The target is a PLD phosphodiesterase domain-containing protein from unclassified Bacteroidota.

Target sequence: MIILYGEELVKELRKHSDNLTERLWIAVPFIGGLQSVRKIIGKNWIENPNVSIRLLTDTDEFNHFNSETIQLIHERGEIKHLSGLHAKIFITDNDCLITSANLTNTAFSKRHEIGIYLDNKASNDTIEVFEEWWKKAEKVSLENLNQLIKKKTTSTEEQSGNHLKTIWVLPSDP

Starting minibinder: SIQRKISGLYNQMRKTMAKIKDLKKNGRDSSNYEDKMDVLIDNYEDKSDEMVELVKEYYGEEEGELARQETKESLEEAEQ

Here is the predicted structure of the unmutated complex.
């Protein structure tokens, strides 16, 4: 049982997430973009089909989901909604991190966050809590998540002007 | 366009920071909006990196570094 903060928080999480063999089960209210998520938990969960993927989150109006991240998690595993979820738990195989940090690179790199990695009975108890929450949680279809993402993106683009000093003429998005 | 998407994220960050300041001024809990801001910062940085690489590809390294500088300065401004 190790108290983790500063650079050691993300370093220890990466050590576990780079070596997954069974599961990566995450409970967080907020999750960042795919590039940011890869900085925090690497790519082993993406590349290893034997790793069971679960995301437990709260999909109410405060959350702004990155479409790439959500699509990949949906393809590789399952996403469920639990109203009022505020915990930040990363279950990596049979060990788990309980922390103050959401799954955002900004939290792990720019904020003062703290955590503790649990093993043995404490980890098992935490996994049991996750399982209880998972049973109560509602399955979230990709269609519903895409509707939330599309609604937010359209509103943002419709209201935006250029905020930079320079305008570059670049190829259109595919 | 990617630059328009980044400007949209910038505007969302400014609105979210304004909400955070308002909640703190009134002694109210701002933590959900602070967490939302962290997601927006992540998204802004990711899209800025993509744009910087496109600018480098189409306009060269010096212009790409100008784009990096402008997006970095704007992010710092939005966090104010």
């Amino acid at each position: 049982m190790i108290i983790l903060y500063g650079e050691e928080l993300v370093k220890e999480l990466r050590k576990h997430s780079d070596n997954l063999t069974e599961r990566l089960w995450i409970a967080v209210p907020f999750i960042g973009g795919l590039q940011s998520v890869r900085k925090i938990i690497g790519k082993n969960w993406i590349e290893n089909p034997n790793v069971s993927i679960r995301l437990l989150t709260d999909t109410d109006e405060f959350n702004h989901f990155n479409s790439e991240t959500i699509q990949l998690i949906h393809e590789r595993g399952e996403i469920k909604h639990l109203s009022g979820l505020h915990a930040k738990i990363f279950i990596t195989d049979n060990d788990c991190l309980i922390t103050s940090a959401n799954l955002t690179n900004t939290a792990f790199s720019k904020r003062h966050e703290i955590g503790i990695y649990l093993d043995n009975k404490a980890s098992n108890d935490t996994i049991e809590v996750f399982e209880e929450w998972w049973k109560k949680a509602e399955k979230v279809s990709l269609e519903n998540l895409n509707q939330l993402i599309k609604k937010k993106t359209t509103s943002t683009e419709e209201q935006s002007g250029n905020h930079l000093k320079t305008i570059w003429v670049l190829p259109s998005d595919p | 366009s990617i630059q328009r998407k980044i400007s949209g994220l910038y505007n969302q960050m400014r609105k979210t920071m304004a909400k955070i300041k308002d909640l703190k001024k009134n002694g109210r809990d701002s933590s959900n909006y602070e967490d939302k801001m962290d997601v927006l910062i992540d998204n802004y940085e990711d899209k800025s990196d993509e744009m910087v690489e496109l600018v480098k590809e189409y306009y060269g390294e010096e212009e790409g570094e100008l784009a990096r500088q402008e997006t970095k300065e704007s992010l710092e401004e939005a966090e104010q």

All structures and effects on binding described here are computed predictions, not laboratory measurements.

Q: The first round tries Asp46Glu in the binder's second helix, where the aspartate rests against target Gln35 and hydrogen-bonds to target Ser36. Which way does predicted binding move?

A: It stays about flat, so the starting design remains the incumbent. The longer glutamate lies against target Gly33 and Gln35 and bonds to the backbone of Leu34 and Gln35, apparently an even trade.

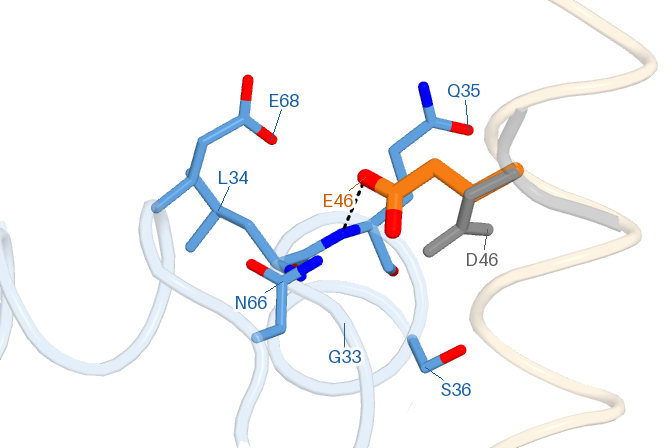
Asp46Glu near target Leu34, Gln35 and Ser36, with the old side chain gray, the new one orange and target residues blue. Throughout, dashed lines are the polar contacts of just the one model drawn; the text follows the consensus of the predictions, so the two can differ.

Q: Binder Asp35, in the second helix, touches target Phe30 and hydrogen-bonds to target Asn102. Assume Asp35Ser is introduced. Is binding predicted to drop?

A: No, it is predicted to rise, and this variant becomes the incumbent. Serine keeps both contacts, and binder Asp38 gains a backbone hydrogen bond to target Thr106. A small, neutral hydroxyl may sit more comfortably beside the aromatic ring than a charge does.

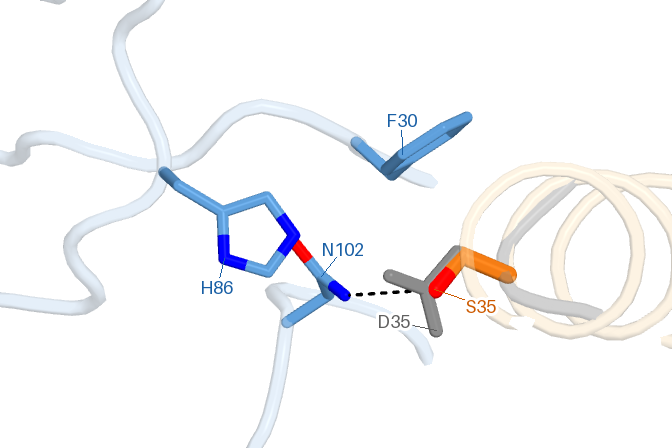
Asp35Ser with target Phe30, His86 and Asn102.

Q: In the same helix, binder Asp38 forms a salt bridge with target Arg111, while binder Asp42 hydrogen-bonds to target Thr106 and the backbone of Asn105 and Thr106. Should Asp38Asn/Asp42Asn be avoided?

A: Yes, predicted binding falls sharply, and the pair is discarded. The binder cannot be placed reliably, so its new contacts are unknown. Asparagine keeps the size but removes the charge, suggesting that at least one carboxylate matters.

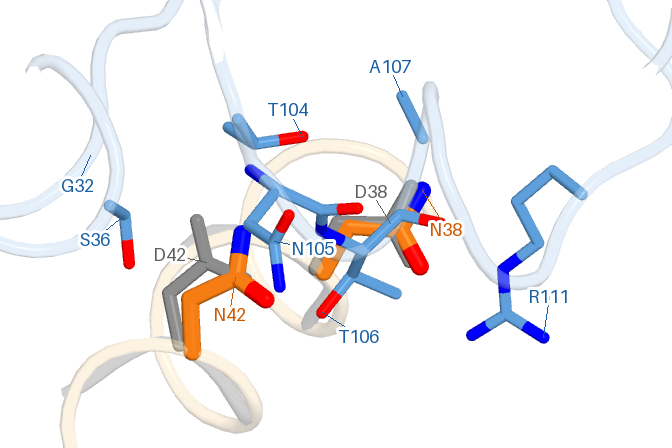
Asp38Asn/Asp42Asn laid onto the earlier design's pose, near target Asn105, Thr106 and Arg111.

Q: Binder Asp38 touches target Thr106 as well as Arg111, and binder Tyr44, further along the helix, hydrogen-bonds to target His163. Does Asp38Phe/Tyr44Gln make a better predicted binder?

A: No, a far worse one, and the incumbent stays. No trustworthy binding position emerges. Phenylalanine cannot form the salt bridge and glutamine lacks tyrosine's ring, so either mutation could be responsible.

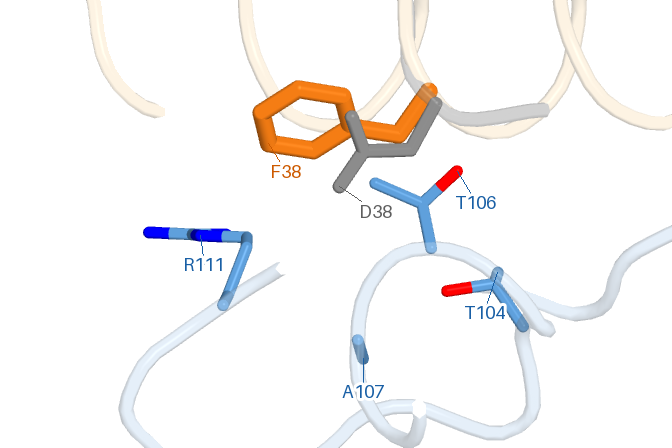
Asp38Phe with target Thr104, Thr106 and Arg111.

Q: In the binder's second helix, Lys36 leans on target His64, and Val55 on target Trp168 and Leu170. True or false: Lys36Tyr/Val55Met strengthens predicted binding.

A: True, and both mutations join Ser35 in the incumbent. Tyrosine touches target Phe62 as well as His64, while methionine keeps valine's partners, although binder Tyr59 loses its hold on them. An aromatic ring and a flexible nonpolar chain plausibly suit these patches, but their contributions cannot be separated.

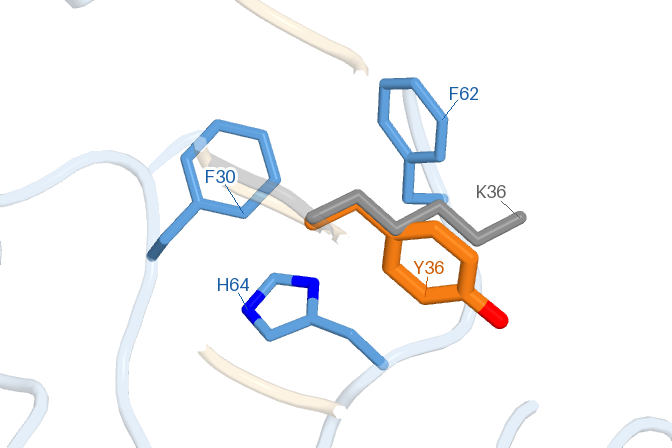
Lys36Tyr with target Phe30, Phe62 and His64.

Q: Binder Asp42 nestles against target Ser36, Thr104 and Asn105, with hydrogen bonds to Ser36, Asn105 and Thr106. True or false: the Asp42Ser variant is predicted to bind less tightly than the incumbent.

A: True, by a wide margin, and it is dropped. Serine still bonds to target Asn105 and Thr106 but loses the Ser36 bond and the snug fit. The site probably needs a carboxylate, which can accept hydrogen bonds from several directions; that would also fit the earlier asparagine result.

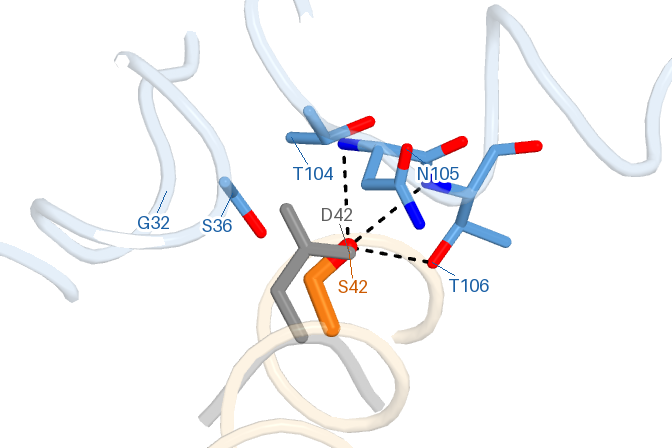
Asp42Ser with target Ser36, Thr104, Asn105 and Thr106.

Q: Tyr10, in the binder's first helix, lies against target His163. Where does Tyr10Thr take predicted binding?

A: Nowhere in particular, so the incumbent stands. Threonine still touches the histidine, though binder Ser7 and Tyr44 lose hydrogen bonds to it. The large ring seems dispensable.

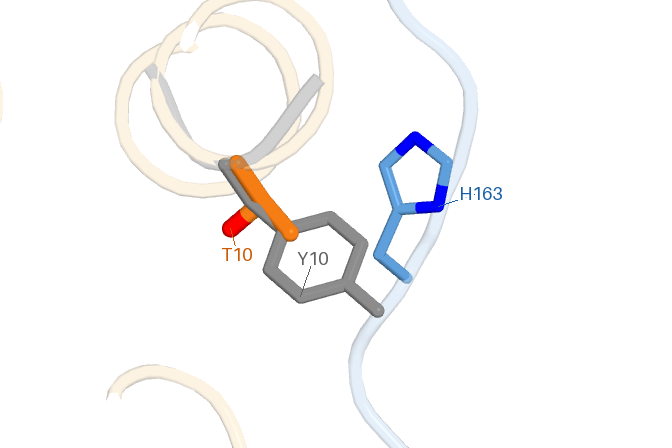
Tyr10Thr beside target His163.

Q: Binder Lys5, in the first helix, grazes target Glu157. Binder Asn32, in the second, bonds to target Glu61 and touches Phe62. Would Lys5Arg/Asn32Gln lower predicted binding?

A: No, it stays about level, and neither is kept. Arginine forms a salt bridge with target Glu157, while glutamine keeps the Phe62 contact but loses the Glu61 bond. The effects may cancel, or both may be small.

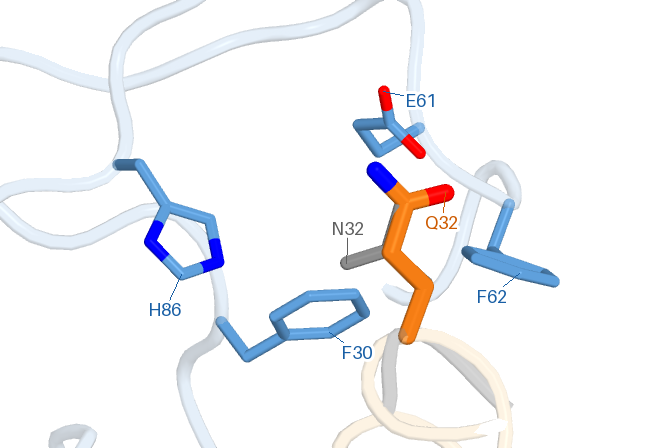
Asn32Gln with target Glu61 and Phe62.

Q: Binder Asp38 rests on target Thr106 and pairs with the charge of target Arg111. Is Asp38Ala a mutation to avoid?

A: Yes, predicted binding drops steeply, and aspartate stays. Alanine touches target Thr104 and Thr106 but offers no salt bridge, and nearby binder Ser35 loses its bond to target Asn102. This lone mutation shows that the position matters, and lost negative charge is a likely cause shared with the asparagine and phenylalanine variants.

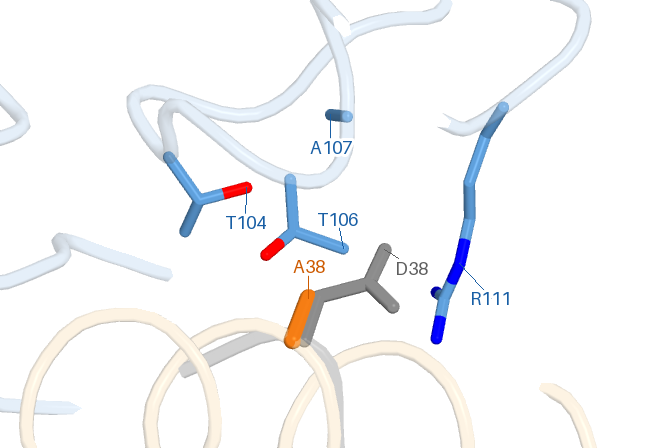
Asp38Ala with target Thr104, Thr106 and Arg111.

Q: Binder Lys5 only brushes target Glu157, as Glu63 in the binder's third helix does target Trp168. Is Lys5Arg/Glu63Pro predicted to improve the binder?

A: No, it fares far worse and is set aside. The binder shifts, arginine finds no lasting partner, proline just reaches target Leu170, and binder Gln3 loses bonds to target Asn162 and Thr166. Proline tends to disrupt helices and is the likelier cause, since Lys5Arg was tolerated in another pairing, but it is not tested alone.

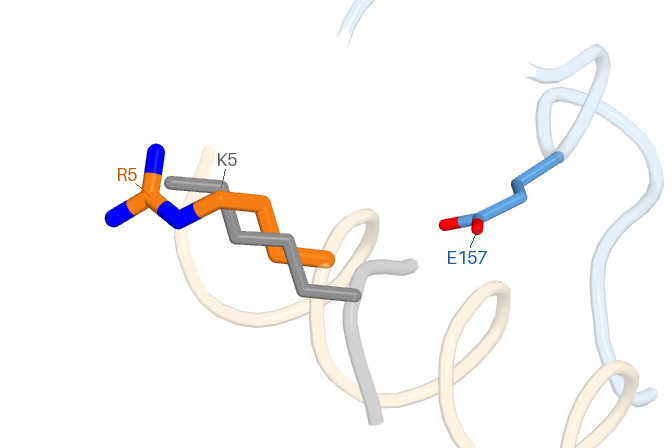
Lys5Arg with target Glu157.

Q: Binder Ile41, in the second helix, sits on target Thr106, and binder Glu79, near the end of the third, skims target Lys110 and Arg111. True or false: Ile41Phe/Glu79Gly tightens predicted binding.

A: False; it weakens, and the incumbent holds. Phenylalanine hardly meets the threonine, and glycine makes no consistent contact. A poorly fitting ring, the loss of an acid near positive charges, or glycine's low helix preference could each contribute.

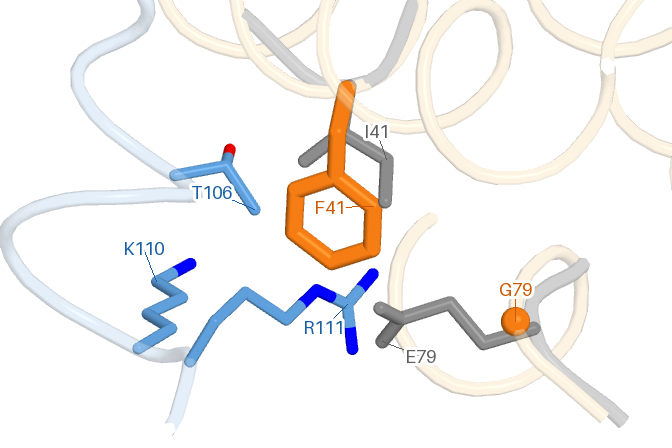
Ile41Phe/Glu79Gly with target Thr106, Lys110 and Arg111.

Q: Tyr59, late in the binder's second helix, hydrogen-bonds to the backbone of target Val169. True or false: Tyr59Met is expected to bind more weakly than the incumbent.

A: False; the two are roughly equal, and tyrosine stays. Methionine has no hydroxyl and settles on no target residue, suggesting that this bond adds little.

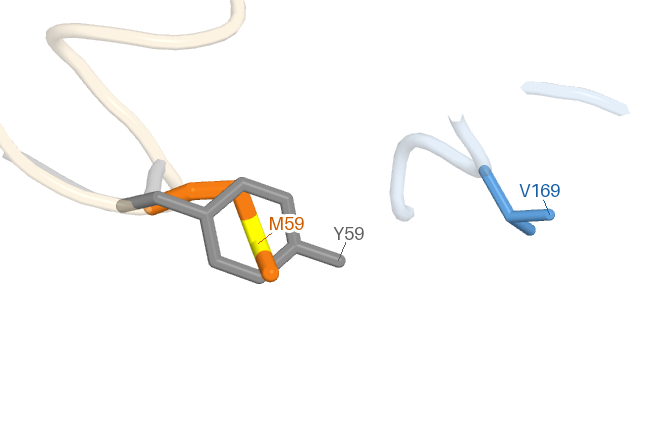
Tyr59Met near target Val169.

Q: At the binder's two ends, the backbone of Ile2 bonds to target Asp173, and Glu79 lightly touches target Lys110 and Arg111. In which direction does Ile2Trp/Glu79Lys move predicted binding?

A: Downward, so neither is adopted. Tryptophan lies against target Leu170 and Asp173 and bonds to the Pro171 backbone, while lysine brings a positive charge close to target Lys110. Repulsion may outweigh the added contacts. Both variants lacking Glu79 fare worse, though each carries another mutation.

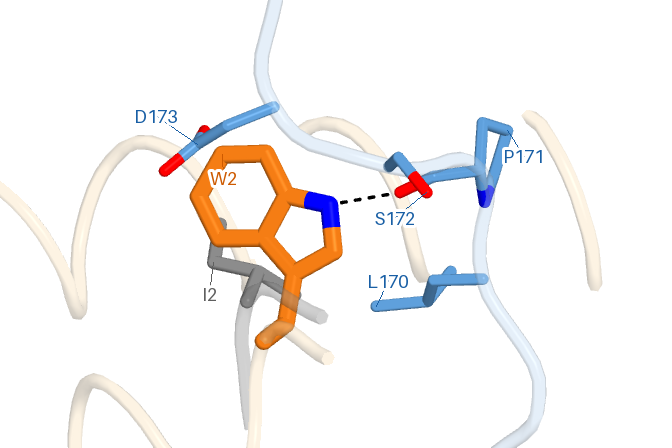
Ile2Trp with target Leu170, Pro171 and Asp173.

Q: Suppose Ile2Leu is introduced at the start of the binder's first helix, where isoleucine holds target Asp173 through its backbone. Does predicted binding fall?

A: No, it stays about level, leaving the incumbent in place. Leucine loses that bond and only grazes target Leu170, so the bond appears optional.

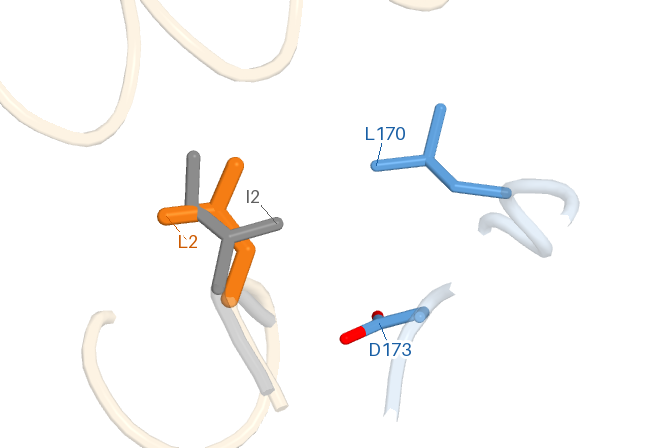
Ile2Leu with target Leu170 and Asp173.

Q: Met51 and Leu66, in the binder's second and third helices, both press on target Trp168. Should Met51Phe/Leu66Lys be avoided?

A: Not necessarily; it is predicted to be neutral, though it is not carried forward. Both new residues still touch Trp168, with phenylalanine adding target Leu164 and lysine adding target Thr166. Binder Gln3 loses its contacts with target Asn162 and Leu164, perhaps offsetting the gains.

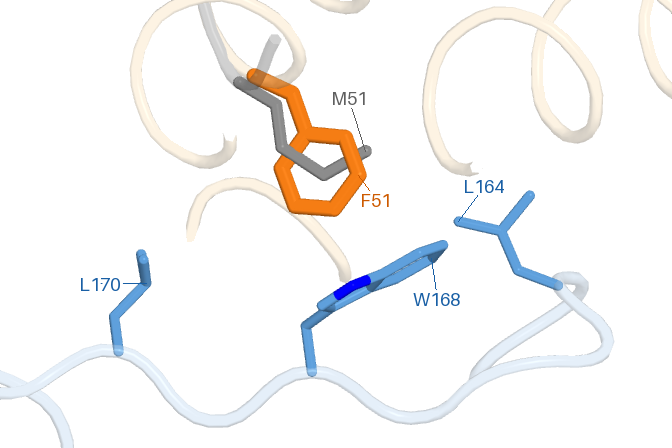
Met51Phe with target Leu164, Trp168 and Leu170.

Q: Binder Lys5 makes faint contact with target Glu157, and Glu45 in the binder's second helix forms a salt bridge with target Lys110. Does Lys5Ser/Glu45Asp give a better predicted binder?

A: No, it is much the same, and the incumbent remains. Serine hydrogen-bonds to target Glu157 and aspartate preserves the salt bridge, suggesting that a shorter acid serves here too.

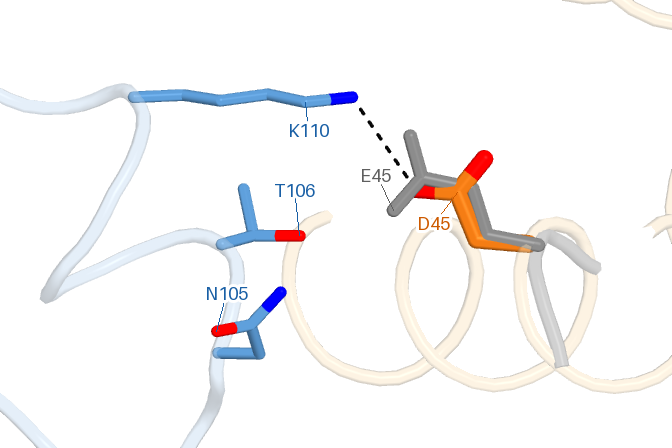
Glu45Asp with target Asn105, Thr106 and Lys110.

The best design overall carries Asp35Ser/Lys36Tyr/Val55Met. It is predicted to bind far better than the start, with a confidently modelled interface.

Final sequence: SIQRKISGLYNQMRKTMAKIKDLKKNGRDSSNYESYMDVLIDNYEDKSDEMVELMKEYYGEEEGELARQETKESLEEAEQ

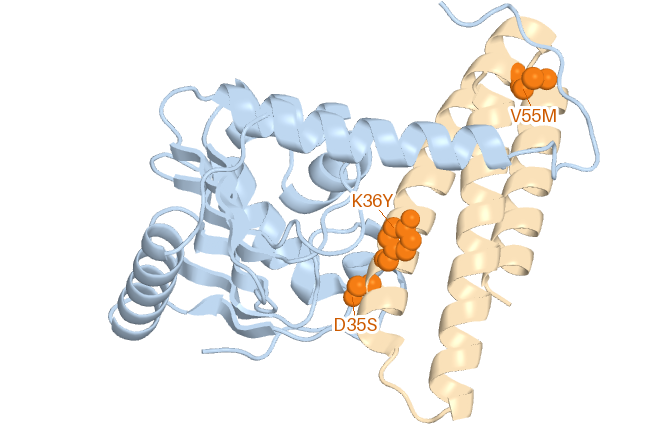
The final complex, with the target pale blue, the binder pale orange and side chains that differ from the start as orange spheres.

Against this target, the predictions most clearly favor two binder aspartates: Asp38 facing target Arg111, and Asp42 among target Ser36, Asn105 and Thr106. Beside them, they favor a small, neutral hydroxyl at binder position 35, near target Phe30 and Asn102. They also favor, as a pair, binder Tyr36 against target Phe62 and His64, and binder Met55 against target Trp168 and Leu170.

The modelled interface extends along target residues 161 to 171, where binder Gln3, Ser7 and Glu70 bond to the backbone, although those positions are never varied. Binder positions 5, 10 and 59 appear forgiving, and either acid seems acceptable at 45 and 46.

Above all, the predictions argue against replacing Asp38 or Asp42 with uncharged residues. More tentatively, since these come from paired mutations, they discourage proline at binder position 63, bulky rings at 2 or 41, and giving up the acid at 79 near target Lys110 and Arg111.